# Shaping a minibinder against RusA

The target was the crossover junction endodeoxyribonuclease RusA: MAKIDIVIPYPPSVNTYWRAVKGRVIISKRGREYRGAVDYAIRELDISGLPLLKRLRVVIKATMPDRRRRDIDNINKAALDALGYAGIFGDDEQIDDLRIIRGDVLSPGCLDIEITEIE

The starting design was a 70-residue minibinder: FLFILLYNLVKRGDQEKASKFLKEIVLEEKGKEISSKEANELYLLAEKAFNSSSSVASFIRKIQKIVEPV

Predicted structure:
């Protein structure tokens, strides 16, 4: 049973990660920068056996950047996009179990992500 | 950002890469270049900090204290 534990940066808000152009949704500059940071962090870990192709359980423990009220469900789309782009999994449709847990506050924040293959 | 990378590497037990990032952290924080021996000694402290921490935030706070000189 494969298991990946990785900490990545706290994402920009979903409202700034994507932008609409002529009826299409494309990744913004801030979204591209976030993807790059996540990809770099993953490359430094030399993880073998990627991408994961089975059904997945994903647990995200968020260190919040500040004490402001924030919807924790807003972070999942950016984080999953960046993980998929970095080659952790083939398609976020593979995710059958997603849990997001609000944790400590420490600027600038981060996400502690556990990905487990489930049969 | 360097602290996040350090956490990932210490969690995986990659002493070589973690020591490399500790050198960079000390250089950024104090403007001081440390030897490989000094970096490996800091790695042992970082490993101890990881083992005593239940969260990434707890780890980073402990590492920040370790990289500040006494």

The site spanned three parts of RusA: strands carrying D5, V7 and C110, a helix carrying Y40, E44 and L45, and a loop carrying D104 to L106. The binder's helix 1 lay against the strands and helix, helix 2 met the end of that helix, and helix 4 covered the loop and nearby strands.

All structures and outcomes here came from computation rather than experiment. Below, residues belong to the binder unless assigned to the target, RusA.

## Helix 1 along the target's strand and helix

The first design, N8K, was expected to hurt badly. N8 had hydrogen-bonded to the backbone of target V7 and rested against target V7 and L45. The lysine variant could not be placed reliably, perhaps because a long, charged side chain did not fit where a small amide had.

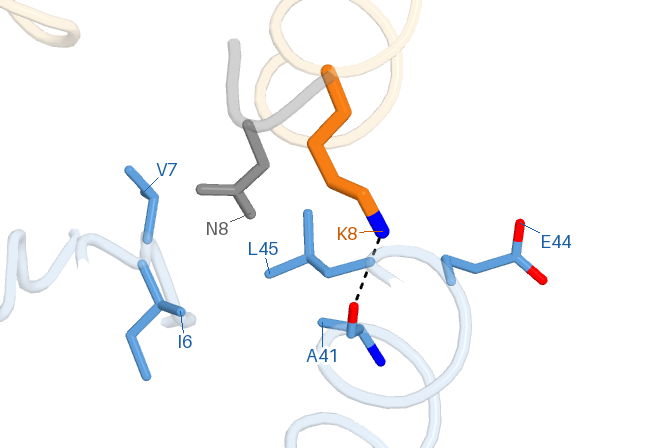
N8K is shown near target I6, V7, A41, E44 and L45, with the old side chain gray, the new one orange and target residues blue. Each close-up shows one of several predicted models, with close polar atoms joined by dashes; the discussion ignores those that don't recur across predictions.

R12Q left the modelled interface about level and was not kept. Glutamine preserved arginine's packing against target L45 and added a hydrogen bond to that residue's backbone, without evident benefit.

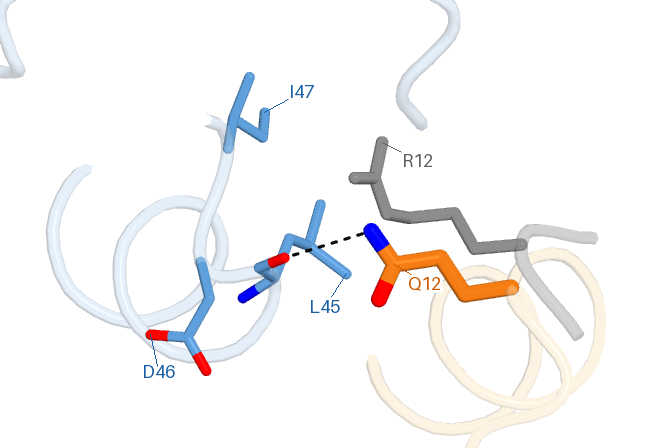
R12Q is shown with target L45, D46 and I47.

With K11A, little change was expected, and the starting design stayed. Alanine gave up the packing and salt bridge with target D5, while R12 gained contact with target I47. That bridge appeared dispensable.

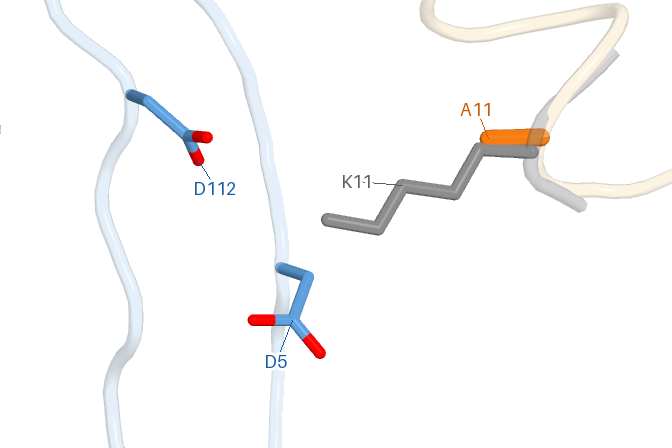
K11A is shown with target D5 and D112.

L9Q improved the modelled interface and became the best design so far. Leucine had leaned on target L45, whereas glutamine hydrogen-bonded to the backbone of target E44. R12 also gained a bond to that backbone and a salt bridge to target D46, and K17 paired with target E44. Helix ends often expose backbone carbonyls, which may explain why a hydrogen-bond donor suited this spot.

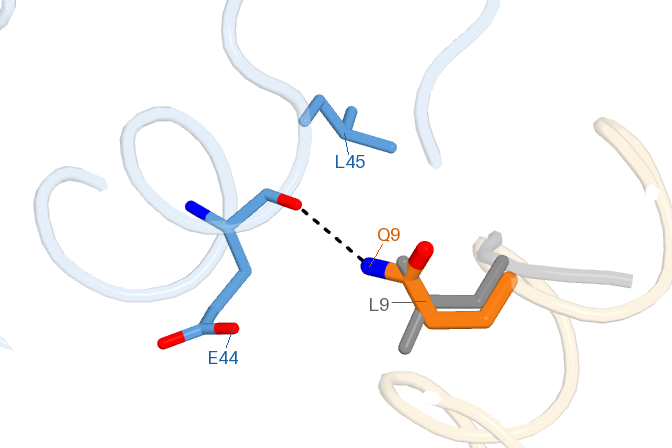
L9Q is shown with target E44 and L45.

## The N-terminus, helix 2 and the flanks of the site

The next design combined F1I, L5Q and S55Q, and the modelled interface deteriorated sharply. Isoleucine lost the terminal phenylalanine's contacts with target P9, A37 and Y40. Q5 still lay against target Y40 and A41, but brought a polar group to that patch. In the loop before helix 4, Q55 touched target K61 and D104 and shifted its hydrogen bond to the latter's backbone, while A57 lost contact with target D104. No single mutation could be blamed.

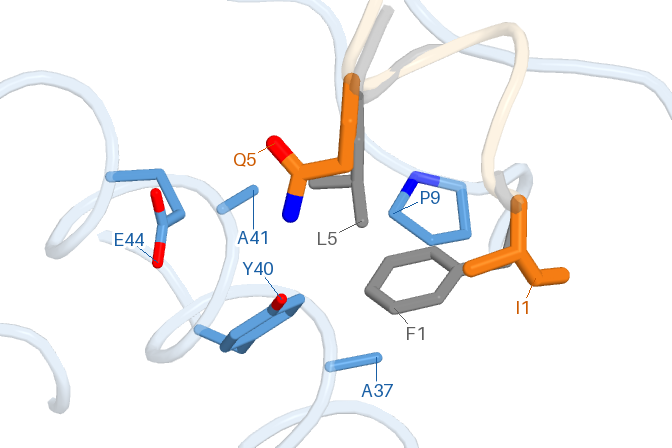
L5Q and F1I are shown with target P9, A37, Y40, A41 and E44.

Together, F3Y, E24K and K30R were expected to help, and all were carried forward. Position 3 in helix 1 and position 30 in helix 2 had no lasting target contact before or after, and K24 only grazed target Y40. The contacts did not explain the gain.

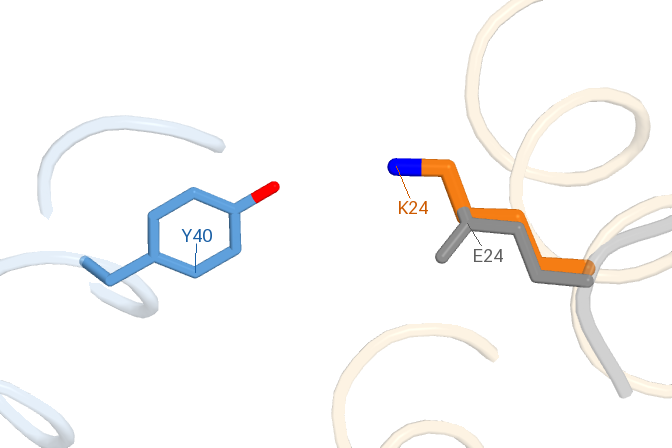
E24K is shown with target Y40.

Combining F21Y, S55K and A57F made the modelled interface deteriorate greatly. Y21 added hydrogen bonds to target Y40 and E44, K55 replaced a hydrogen bond to target D104 with a salt bridge, and F57 spread across target T63, L106 and P108 to C110. Elsewhere, I4 lost target C110, R12 and K17 each lost an interaction with target E44, and D14 approached the like-charged target D46. The larger side chains may have shifted the binder, though their separate effects remained unknown.

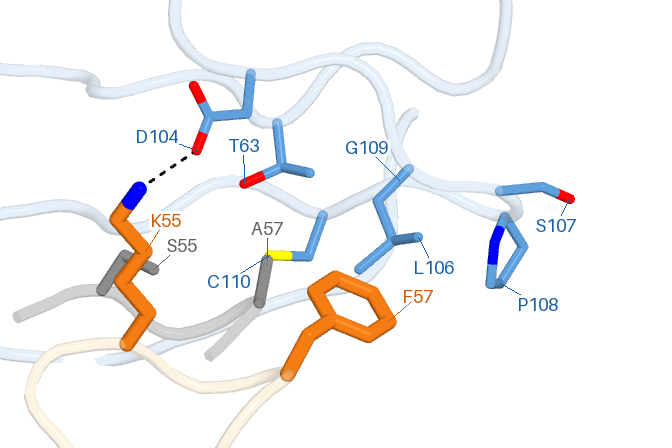
A57F and S55K are shown with target T63, D104 and L106 through C110.

F21L, in helix 2, was expected to make little difference and was set aside. Leucine lost the ring's contact with target E44, and R12, K17 and K20 each lost a polar link to that glutamate. Why this cost so little was unclear.

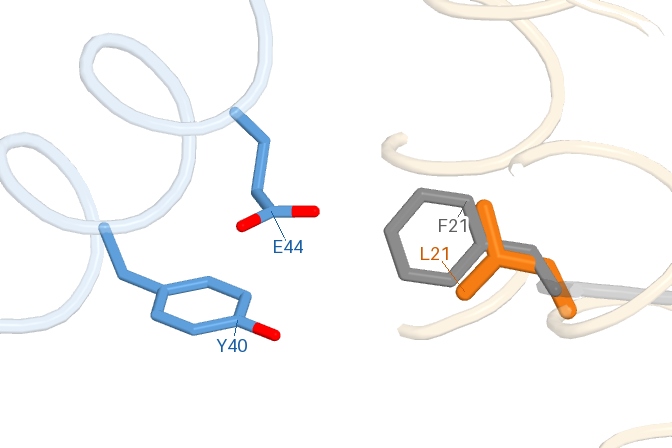
F21L is shown with target Y40 and E44.

The modelled interface held roughly steady with Y7F, so tyrosine remained. Either ring rested on target V7 from helix 1, suggesting that the hydroxyl contributed little.

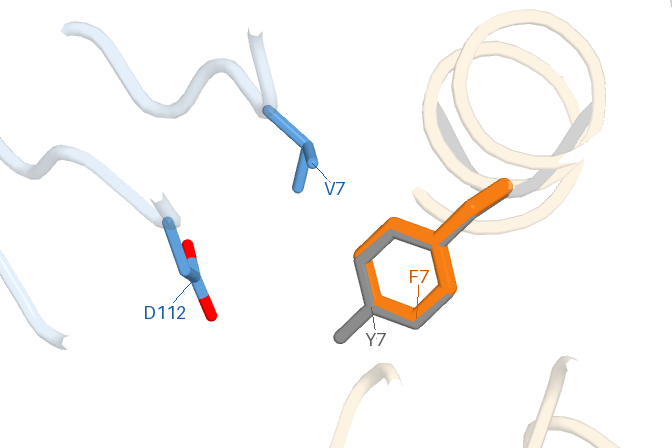
Y7F is shown with target V7 and D112.

K20R was expected neither to help nor to hurt appreciably, and lysine stayed. Both side chains formed a salt bridge from helix 2 to target E44, so either positive group seemed adequate.

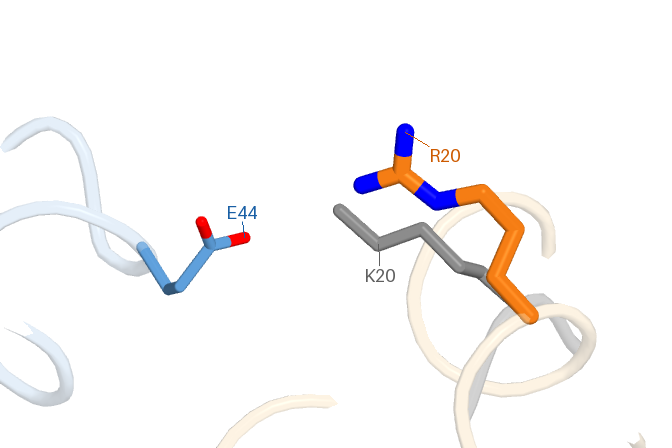
K20R is shown with target E44.

## The central strand and the target's loop

With N8F, the modelled interface deteriorated severely relative to the best design so far. No dependable binding arrangement emerged. Phenylalanine's side chain could not supply asparagine's hydrogen bond to the backbone of target V7, and its ring was probably too bulky.

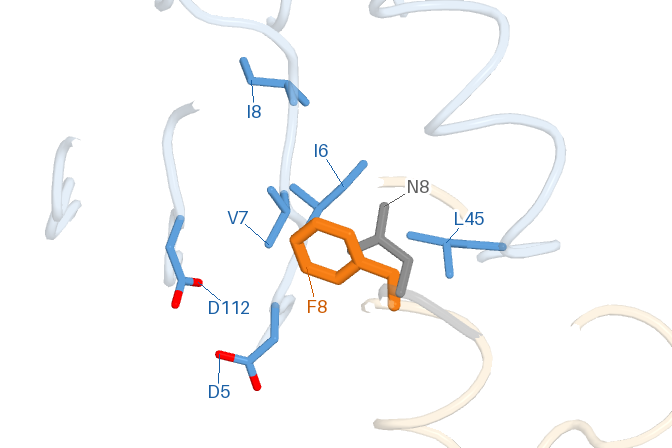
N8F is laid onto the earlier design's pose, near target D5 through I8, L45 and D112.

A design carrying F1W, A57P and R61E was expected to hurt greatly. W1 kept target P9 and A37 but lost target Y40. P57 touched target T63 instead of target D104 and L106, and E61 gave up both arginine's bond to the backbone of target V105 and its contact with target L106. Hydrogen bonds from R12 to target E44 and from S55 to target D104 also vanished. Glutamate cannot replace arginine as a donor, and proline may have disturbed helix 4, but neither was tested alone.

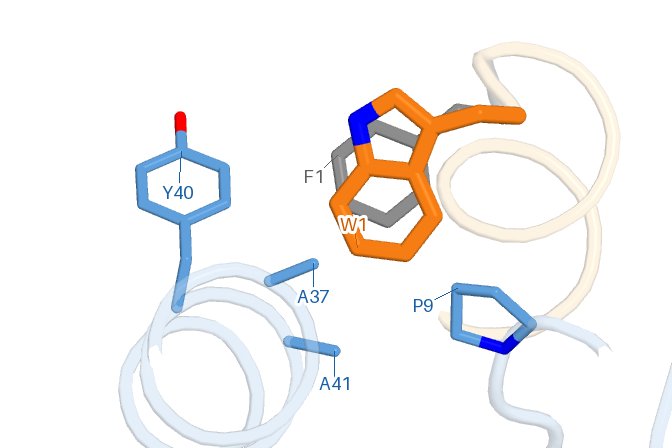
F1W is shown with target P9, A37, Y40 and A41.

N8R caused a steep deterioration in the modelled interface. As with lysine and phenylalanine, the binder's placement became uncertain. Arginine can donate hydrogen bonds, so donor chemistry alone was apparently insufficient beside target V7; size and charge probably mattered too.

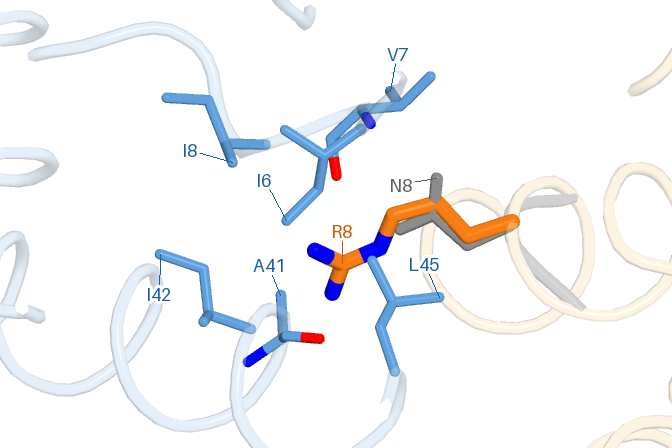
N8R is laid onto the earlier design's pose, near target I6 through I8, A41, I42 and L45.

## Polar contacts with the target's backbone

K17Y was expected to hurt. From helix 2, lysine had bonded to the backbone of target E44 and formed salt bridges with target E44 and D46. Tyrosine merely brushed target E44. Although N8 regained contact with target L45, this acidic corner seemed to favor a positive charge.

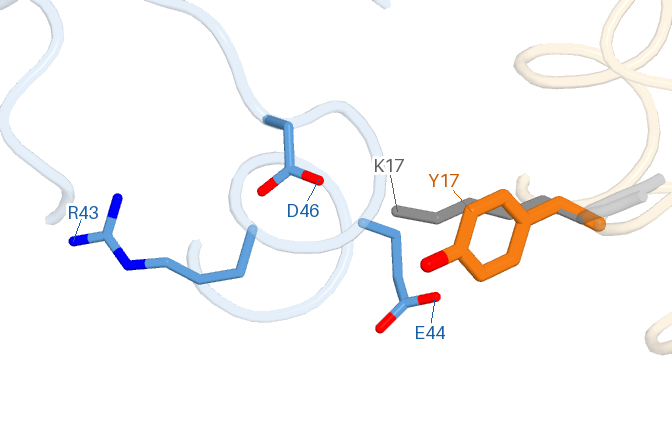
K17Y is shown with target R43, E44 and D46.

The modelled interface deteriorated with Q9M. Methionine lay against target E44 and L45 but could not make glutamine's backbone hydrogen bond. Both leucine and methionine had now fared worse than glutamine, supporting the inference that this position benefited from a polar donor.

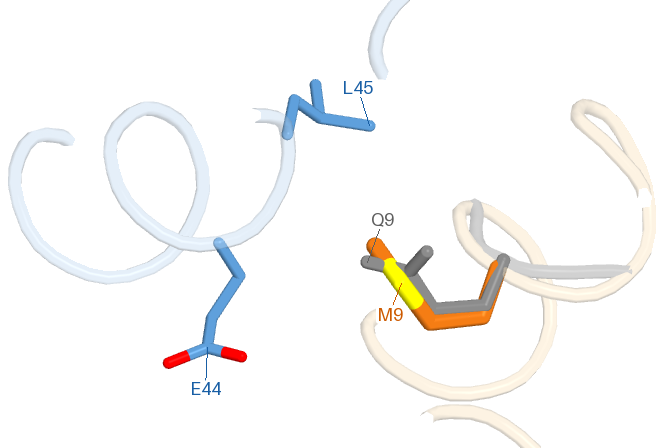
Q9M is shown with target E44 and L45.

N8D was expected to hurt severely. Aspartate fitted against target I6, V7 and L45 and retained a hydrogen bond to the backbone of target V7, while R12 lost its bond to the backbone of target E44. Since aspartate matches asparagine in size, the likelier costs were burying a charge and losing the amide's ability to both donate and accept hydrogen bonds.

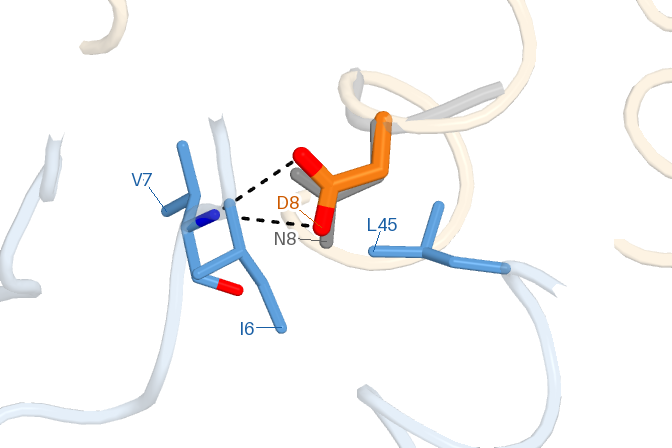
N8D is shown with target I6, V7 and L45.

## Nonpolar contacts at helix 4 and the N-terminus

I60F made the modelled interface deteriorate. The ring kept isoleucine's contact with target L106 and also reached target C110, but neighboring R61 lost its packing against target L106. The extra bulk may have unsettled helix 4 on this loop.

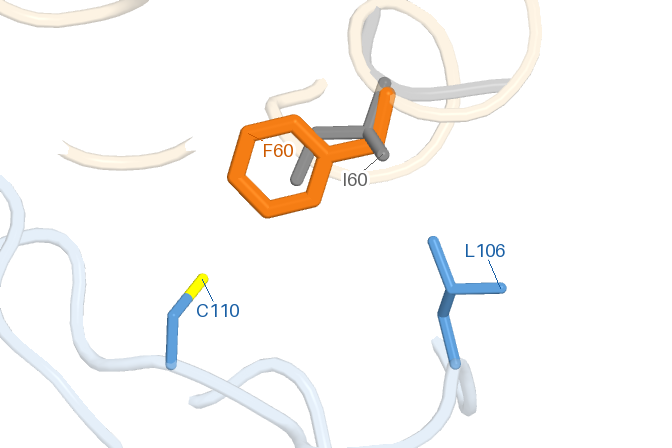
I60F is shown with target L106 and C110.

F1S was expected to help and was kept. Phenylalanine had touched target P9, A37 and Y40, whereas serine made no persistent contact, so the contacts alone did not explain the gain. A small polar residue may simply have suited the chain's end. This also cast doubt on the loss of F1's packing as the cause of the earlier setback involving F1I.

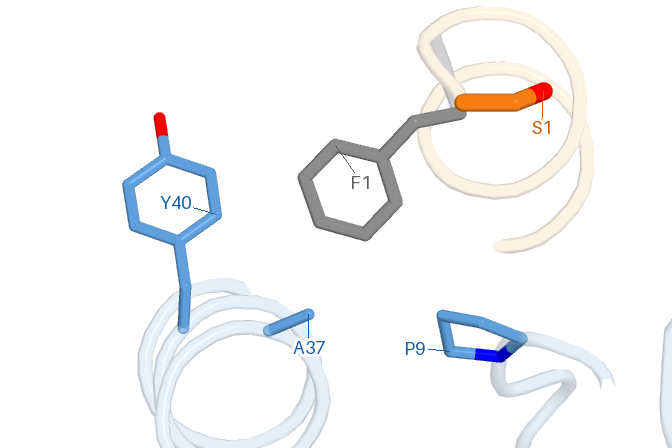
F1S is shown with target P9, A37 and Y40.

## The whole interface

The best design overall carried F1S, F3Y, L9Q, E24K and K30R. Its modelled interface was greatly improved over the start and was predicted with confidence.

Its sequence was: SLYILLYNQVKRGDQEKASKFLKKIVLEERGKEISSKEANELYLLAEKAFNSSSSVASFIRKIQKIVEPV

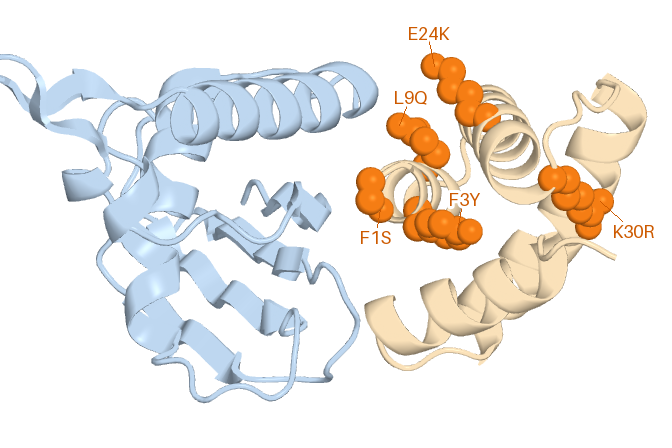
The final complex is shown with the target pale blue, the binder pale orange and side chains that differ from the start as orange spheres.

The predictions favored a small, neutral amide at binder position 8, bonded to the backbone of target V7. Around it, I4, L5 and Y7 supplied nonpolar packing, with phenylalanine serving about equally at position 7. At the acidic end of the target's helix, they favored glutamine at position 9 and a positive charge at 17. K11, R12, K20 and F21 each tolerated the single mutation tried.

Against the target's loop and adjacent strands, the preferred design kept compact, nonpolar V56, A57 and I60 between the hydrogen-bonding S55 and R61, although only position 60 was tested alone. At position 1, serine was favored over phenylalanine. The predictions argued against bulk or charge at 8, nonpolar side chains at 9 and aromatic rings at 17 or 60, and added contacts did not reliably mean stronger predicted binding.